Engineer: The target is adenylate kinase from Alistipes, with this sequence: MINIVLFGAPGCGKGTQAQRLKEHYGIDHVSTGEVIRDEIRRGTELGRSMEQYIREGRLAPDEIVIGMIANYVAGHKEAKGCIFDGFPRTTVQAEEFDRILAGHGLKVDIMVDIHVPEEELVKRILLRGKDSGRADDASEEVIRGRLDVYRKQTAVVADYYASQNKYASVDGVGTMDEVFGRIAAVIDGLK

The starting minibinder is: QFTFRDLLRQMPPEYDDTRRKILKAVRNGDFKEAGMLVYFFAMDNPDQYNPKELFRAFRDYVASQ

Predicted starting complex, target first:
């Protein structure tokens, strides 16, 4: 059983790689959005609470999201493993996540951080704007500001897992197959 | 002032499907689904967008259609 925390800045191709990894290893891809949608669909108490936060345009407290992840882990103990996407995002969340997994005899095996240089990310995001017919005014400064926030936020989670020798930075520049191969090499090296 | 068009312009390529689904939901009048997709994008990008501001921008955009 292999549990992966997958990280990458906006524009890095994380979703595409997550789908490839899911297919290749036969493991689940768990996004917080999908977990939330499932809780809502099933009409759980946490799902109904989340619907209220969504309706009000407020992010739910960590306790709600952590509880939903705990429910997911409890219900999927027989899976070959999971790719966790969008969680954890803070040291507190990472500590709680480790505790939840340990309660089931599970662990995070690796955090994989897909790294793409900022200039490449900015280029990809700006070109998407042009291709969609959107204006390019002031966008670059806003994009760079958001990437900086992402990097600072990600650093705390990366430090947490690196302290456990569970962190790998992967070069995200190249074809989808090249980047996938780099991620797969990290995962295969765990065995 | 941050607008929903600013959001659509700034969304990374990996969110192209989400962007398309949001616009389709708005076009079809399925504002619950559109709002949920906007919320999930906000959760995926927590320090990049203020959720209240993002939802305000979304509601303004919907009202303009």
């Amino acid at each position: 059983m292999i549990n992966i925390v997958l990280f990458g800045a906006p524009g890095c191709g994380k979703g595409t790689q997550a789908q490839r990894l899911k297919e290749h290893y036969g493991i689940d891809h768990v996004s917080t959005g999908e977990v939330i949608r499932d809780e809502i669909r099933r009409g759980t108490e946490l799902g109904r609470s989340m619907e209220q936060y969504i309706r009000e345009g407020r992010l739910a407290p960590d306790e709600i999201v952590i509880g939903m992840i705990a429910n997911y882990v409890a219900g999927h103990k027989e899976a070959k493993g999971c790719i966790f996407d969008g969680f954890p995002r803070t040291t507190v969340q990472a500590e709680e996540f480790d505790r939840i997994l340990a309660g089931h005899g599970l662990k995070v095996d690796i955090m994989v951080d897909i790294h793409v240089p900022e200039e490449e990310l900015v280029k990809r995001i700006l070109l998407r704007g042009k291709d969609s017919g959107r204006a390019d005014d002031a966008s670059e400064e806003v994009i760079r500001g958001r990437l900086d926030v992402y990097r600072k936020q990600t650093a705390v989670v990366a430090d947490y897992y690196a302290s456990q020798n569970k962190y790998a930075s992967v070069d995200g520049v190249g074809t989808m197959d090249e980047v996938f191969g780099r991620i797969a090499a990290v995962i295969d090296g765990l065995k | 002032q941050f607008t929903f068009r600013d959001l659509l312009r700034q969304m990374p390529p990996e969110y192209d499907d989400t962007r398309r689904k949001i616009l389709k939901a708005v076009r079809n009048g399925d504002f619950k689904e559109a709002g949920m997709l906007v919320y999930f994008f906000a959760m995926d990008n927590p320090d990049q967008y203020n959720p209240k501001e993002l939802f305000r921008a979304f509601r303004d955009y919907v009202a303009s259609q």

Analyst: The structures and effects on binding are a prediction model's estimates, presumably reasonable but not measured.

Engineer: The first variant changes binder Glu14 to Asp and Lys52 to Glu. Glu14 only grazes the target's Ala9 to Gly11 loop, and Lys52 skims target Gly57 and Arg58. What happens?

Analyst: It is predicted to bind more tightly and becomes the template. Asp14 hydrogen-bonds to the backbone of target Gly11, Cys12 and Gly13, while Glu52 has no stable partner. Glycine-rich loops often cradle anions, so the shorter carboxylate may fit well there, though either substitution could contribute.

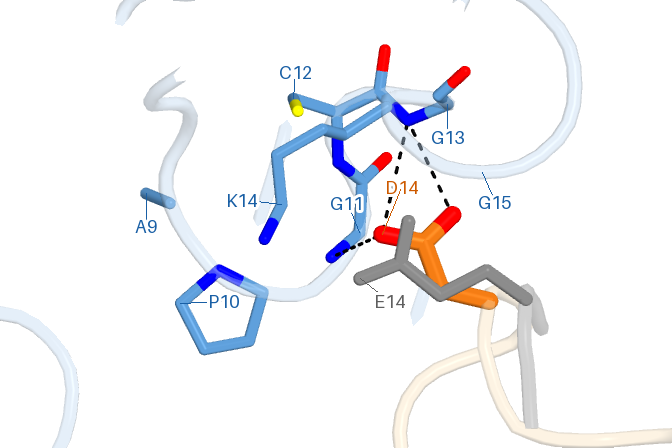
Glu14 to Asp beside target Gly11, Cys12 and Gly13, with the old side chain gray, the new one orange and the target blue. Only one of the repeated predictions is pictured each time, with dashes for its possible hydrogen bonds; the text counts only contacts that most of the models share.

Engineer: What about Asp16 to Trp with Tyr39 to Met? Asp16 forms a salt bridge with target Arg128. Tyr39 lies against target Met50, Tyr53, Ile54, Arg58 and Leu59, and hydrogen-bonds to the backbone of Arg58 and Ala60.

Analyst: That pair is predicted to impair binding. The binder shifts, Trp16 rests on target Gly129 and Arg134, and Met39 keeps much of the packing. Neither reproduces the old polar bonds, which probably matters.

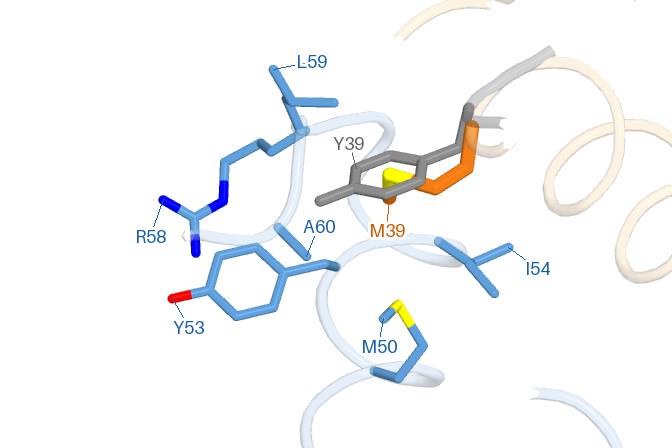
Tyr39 to Met near target Ile54, Arg58 and Ala60, with the old binder overlaid on the new pose.

Engineer: Next come Arg27 to Lys, Phe40 to Leu and Gln48 to Phe. Arg27 has no lasting contact, Phe40 sits on target Gly33, Ile36 and Arg37, and Gln48 meets target Arg146 and Val149.

Analyst: These are expected to enhance affinity, and all three enter the template. Lys27 stays free, and Leu40 covers the same patch as before. Phe48 keeps a backbone hydrogen bond to target Arg146 and also reaches Pro10, Ile143 and Leu147. Covering that nonpolar surface is a plausible reason, although it isn't isolated.

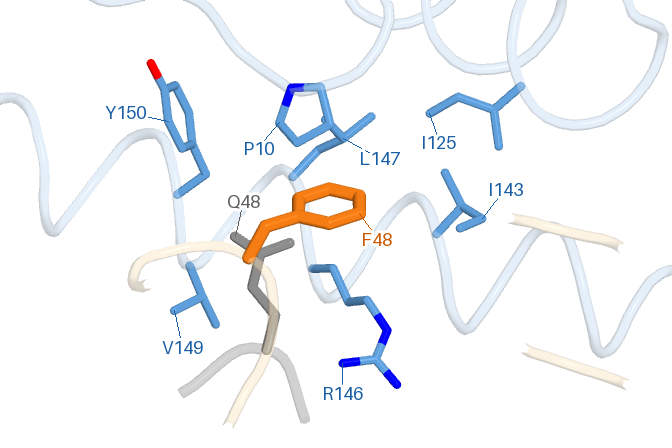
Gln48 to Phe among target Pro10, Ile143, Arg146 and Leu147.

Engineer: Suppose we change Asp14 to Gln, Phe48 to Ala and Phe55 to Trp. Asp14 holds the target's glycine-rich loop, Phe48 covers that nonpolar surface, and Phe55 touches target Gly57.

Analyst: The variant is predicted to bind much more weakly, in a shifted pose. Gln14 lets go of the loop, and Ala48 retains only target Pro10. Trp55 spreads over target Ile54, Gly57, Arg58 and Leu59, but apparently cannot make up for those losses.

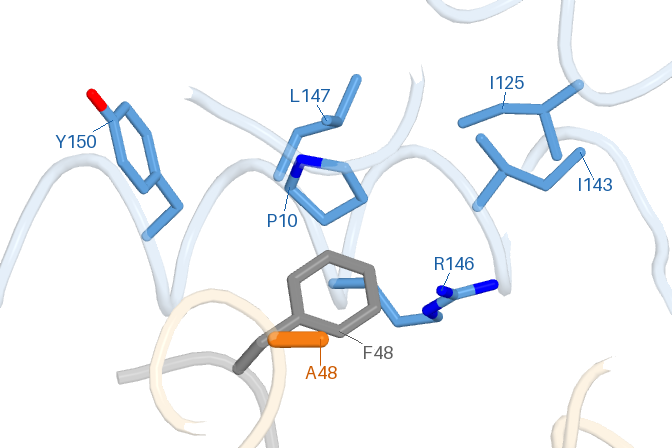
Phe48 to Ala beside target Pro10, Ile143, Arg146 and Leu147.

Engineer: How about Met11 to Arg, Leu40 to Ala and Glu53 to Asp? Met11's backbone hydrogen-bonds to target Arg128, Leu40 contacts target Gly33, Ile36 and Arg37, and Glu53 pairs with target Arg146.

Analyst: Expected affinity is sharply reduced. The binder moves, Arg11 merely brushes target Ser132, Ala40 loses target Ile36, and Asp53 has no salt bridge. The shorter side chains may simply fall short of their partners.

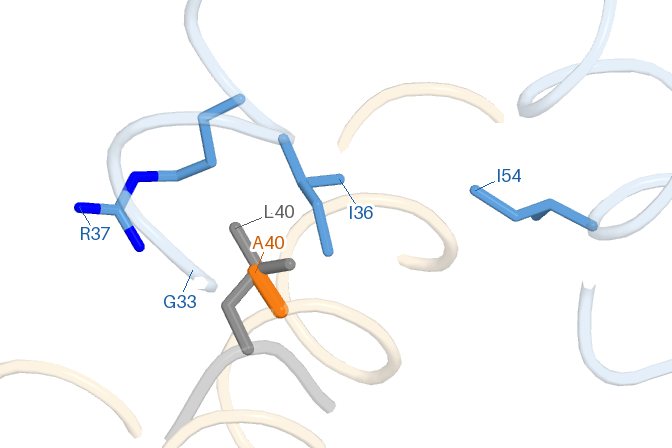
Leu40 to Ala facing target Gly33, Ile36 and Arg37.

Engineer: Take Met36 to Leu, Asp47 to Glu and Phe55 to Leu. Met36 leans on target Ile40 and Ile54, Asp47 on target Tyr150, Gln153 and Thr154, and Phe55 on target Gly57.

Analyst: Together they are predicted to diminish binding greatly. Leu36 trades both isoleucines for target Arg37, Glu47 touches only target Val149, and Leu55 stays on Gly57. Lost packing at either 36 or 47 could be responsible.

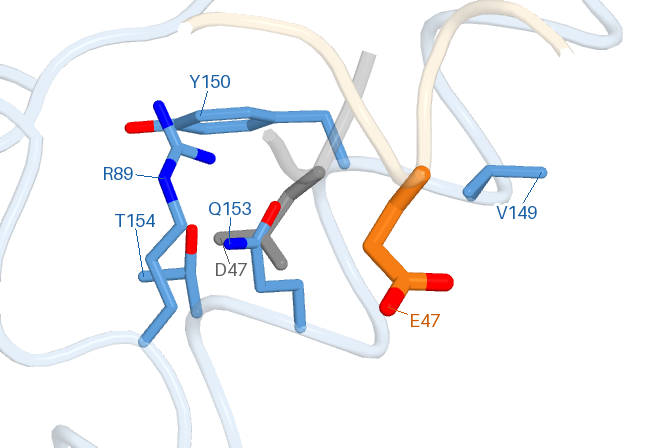
Asp47 to Glu near target Val149, Tyr150, Gln153 and Thr154.

Engineer: And Met36 to Leu with Arg20 to Lys? Met36 spans those two target isoleucines, while Arg20 has no regular partner.

Analyst: This is predicted to bind far more weakly. Lys20 is also free, and Leu36 again contacts only target Arg37. That points toward position 36, where branched leucine may lack methionine's flexible reach.

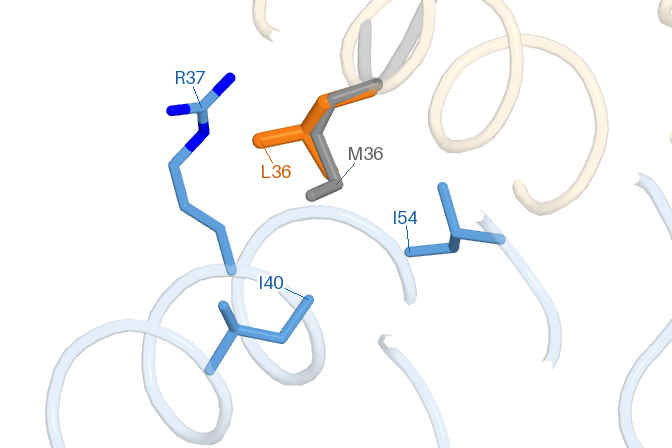
Met36 to Leu near target Arg37, Ile40 and Ile54.

Engineer: Consider Leu40 to Tyr, Phe48 to Arg and Arg59 to Gln. Leu40 and Phe48 occupy their patches around target Ile36 and Leu147, and Arg59 hovers by target Arg55 to Gly57.

Analyst: The set is predicted to impair binding severely. No reliable placement of the binder emerges, so contacts cannot explain it. Putting arginine beside target Arg146 might be unfavorable, but that is conjecture.

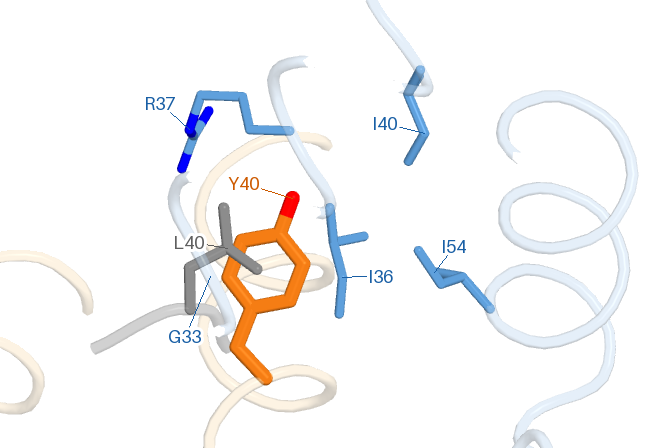
Leu40 to Tyr with target Gly33, Ile36 and Arg37.

Engineer: What if Lys21 to Glu accompanies Asp47 to Glu and Phe55 to Leu? Lys21 has no settled contact, Asp47 lies by target Tyr150, Gln153 and Thr154, and Phe55 by target Gly57.

Analyst: This combination is predicted to boost binding and becomes the template. Glu21 forms a salt bridge with target Arg37, Glu47 forms one with target Arg89, and Leu55 rests on target Ile54. Pairing with the arginines probably helps. The substitutions at 47 and 55 fared badly alongside Leu36, which adds to the suspicion of that leucine.

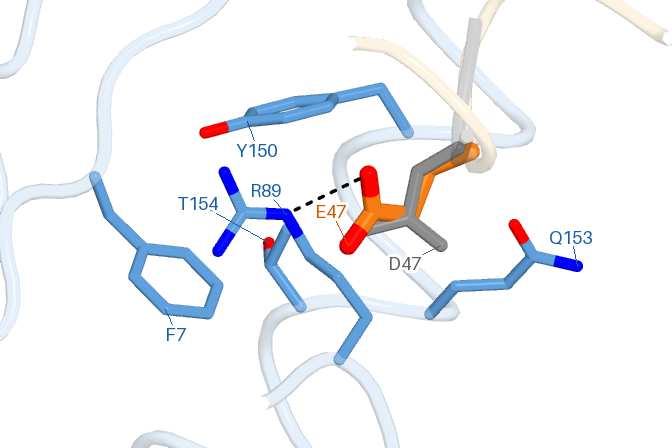
Asp47 to Glu beside target Arg89, Tyr150 and Gln153.

Engineer: On this template, Met36 contacts target Arg37 and Ile40, and Pro46 contacts target Arg89. What do Met36 to Leu and Pro46 to Gly do?

Analyst: They are expected to reduce affinity substantially. Leu36 scarcely reaches its neighbors, and Gly46 just grazes target Val149. Besides the lost packing, glycine may loosen the binder loop carrying Glu47 and Phe48, both of which lose contacts.

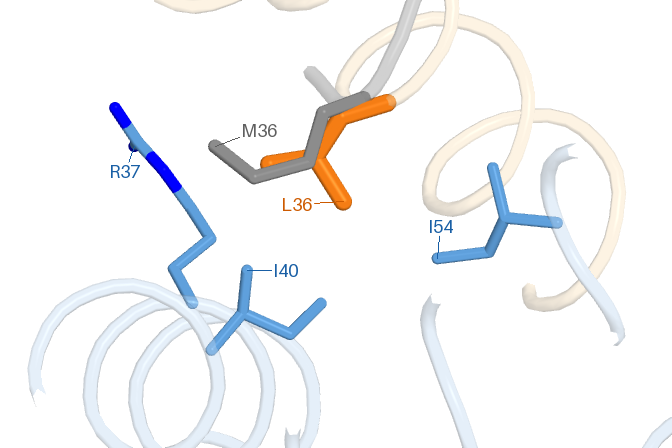
Met36 to Leu alongside target Arg37, Ile40 and Ile54.

Engineer: Now pair Met36 to Leu with Asp44 to Glu. Met36 sits as before, and Asp44 hydrogen-bonds to target Ser31 and the backbone of Thr32 and Gly33.

Analyst: Much weaker binding is predicted. Leu36 loses target Ile40. Glu44 keeps the bond to target Gly33 and gains a backbone bond to Arg89, but loses Ser31 and Thr32. It may be too long for that site, though Leu36 clouds the comparison.

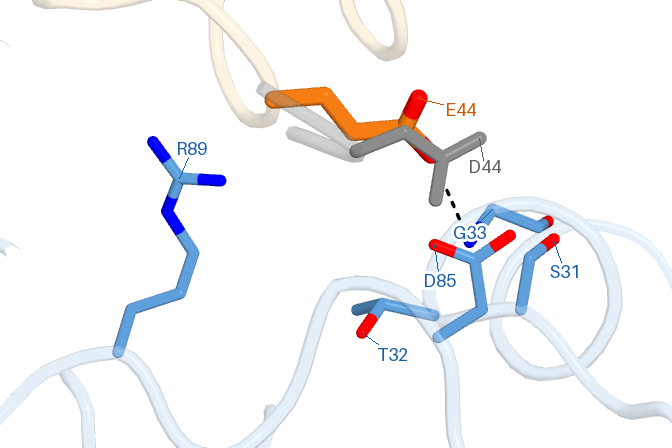
Asp44 to Glu near target Ser31, Thr32, Gly33 and Arg89.

Engineer: What about Arg5 to Lys, Met36 to Leu and Glu53 to Arg? Arg5 has no steady partner, Met36 touches target Arg37 and Ile40, and Glu53 bridges to target Arg146.

Analyst: That is predicted to diminish binding. The pose changes, Lys5 and Arg53 find no partners, and Leu36 keeps only target Arg37. Reversing the charge opposite Arg146 likely hurts, but the contacts don't explain why the drop is milder than in the earlier Leu36 variants.

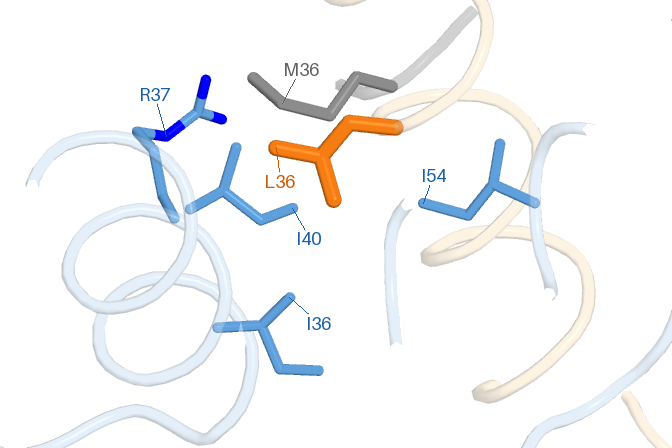
Met36 to Leu near target Ile36, Arg37 and Ile40.

Engineer: Try Glu21 to Gln, Phe48 to Tyr and Glu53 to Leu. The glutamates pair with target Arg37 and Arg146 respectively, and Phe48 meets target Pro10, Arg146 and Leu147.

Analyst: These are predicted to impair binding heavily. Both salt bridges vanish, the binder shifts, and Tyr48 lies on target Gly145, Arg146 and Val149. The missing charges may suffice to explain it, or the added hydroxyl may suit the nonpolar patch poorly.

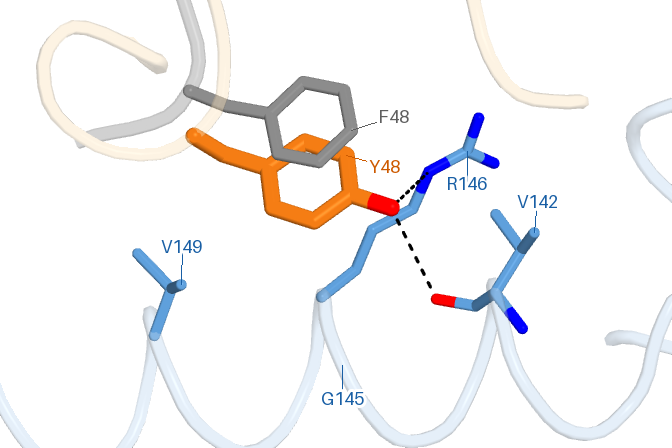
Phe48 to Tyr near target Gly145, Arg146 and Val149, with the old binder overlaid on the new pose.

Engineer: And Arg5 to Lys, Met36 to Leu and Asp44 to Glu together? Arg5 is free, Met36 is on target Arg37 and Ile40, and Asp44 bonds to target Ser31 through Gly33.

Analyst: The prediction is for far weaker binding. Lys5 stays free, Leu36 makes only glancing contact, and Glu44 bonds only to target Gly33. This resembles the variant without Lys5, suggesting that the trouble lies at 36, 44 or both.

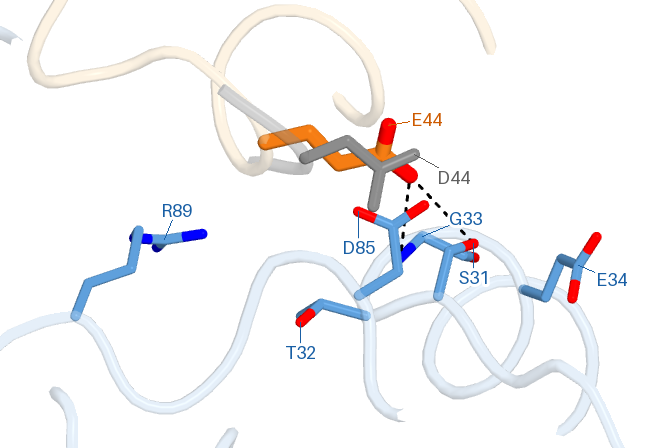
Asp44 to Glu beside target Ser31, Thr32 and Gly33.

Engineer: How do Glu52 to Ile and Arg59 to Tyr fare? Glu52 now rests on target Arg58 and Leu59 and hydrogen-bonds to the Leu59 backbone. Binder Arg59 bonds to the backbone of target Ile54 and Arg55.

Analyst: Expected affinity falls steeply. Ile52 preserves the packing without the hydrogen bond, and Tyr59 only skims target Ile54. Binder Asp44 also loses its bonds to target Ser31 and Thr32. Greasier side chains apparently cannot replace these polar links.

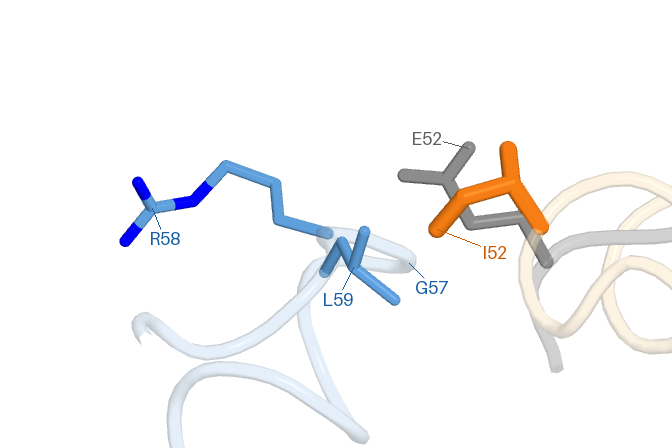
Glu52 to Ile near target Gly57, Arg58 and Leu59.

Engineer: Which design comes out best overall?

Analyst: The template carrying Asp14, Glu21, Lys27, Leu40, Glu47, Phe48, Glu52 and Leu55. It is predicted to bind much more tightly than the start, with a confidently modelled interface. Its sequence is: QFTFRDLLRQMPPDYDDTRREILKAVKNGDFKEAGMLVYLFAMDNPEFYNPEELLRAFRDYVASQ

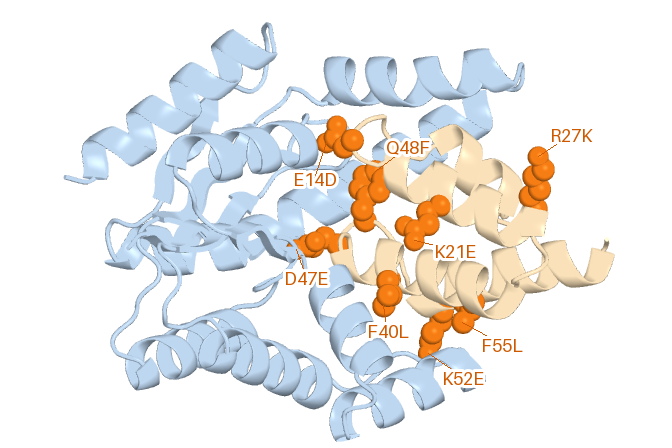
The whole final complex, with the target pale blue, the binder pale orange and side chains that differ from the start as orange spheres.

Engineer: So what does this target want from a binder?

Analyst: The predictions favor acidic side chains facing the target's arginines: Asp16 for Arg128, Glu21 and Glu33 for Arg37, Glu47 for Arg89, and Glu53 for Arg146. They favor short aspartates at binder positions 14 and 44, against the target's glycine-rich loop and its Ser31 to Gly33 stretch. Binder Tyr39, Glu52 and Arg59 supply hydrogen bonds to the target backbone between Ile54 and Ala60.

For packing, they favor flexible Met36 against target Ile40, Leu40 against target Ile36, Pro46 against target Arg89, and Phe48 between target Pro10 and Leu147. Since substitutions always came in groups, each preference is an inference. The predictions argue against leucine at 36, alanine or polar side chains at 40 and 48, lengthening the aspartates at 14 and 44, shortening Glu53, and giving up salt bridges or hydrogen bonds for extra bulk.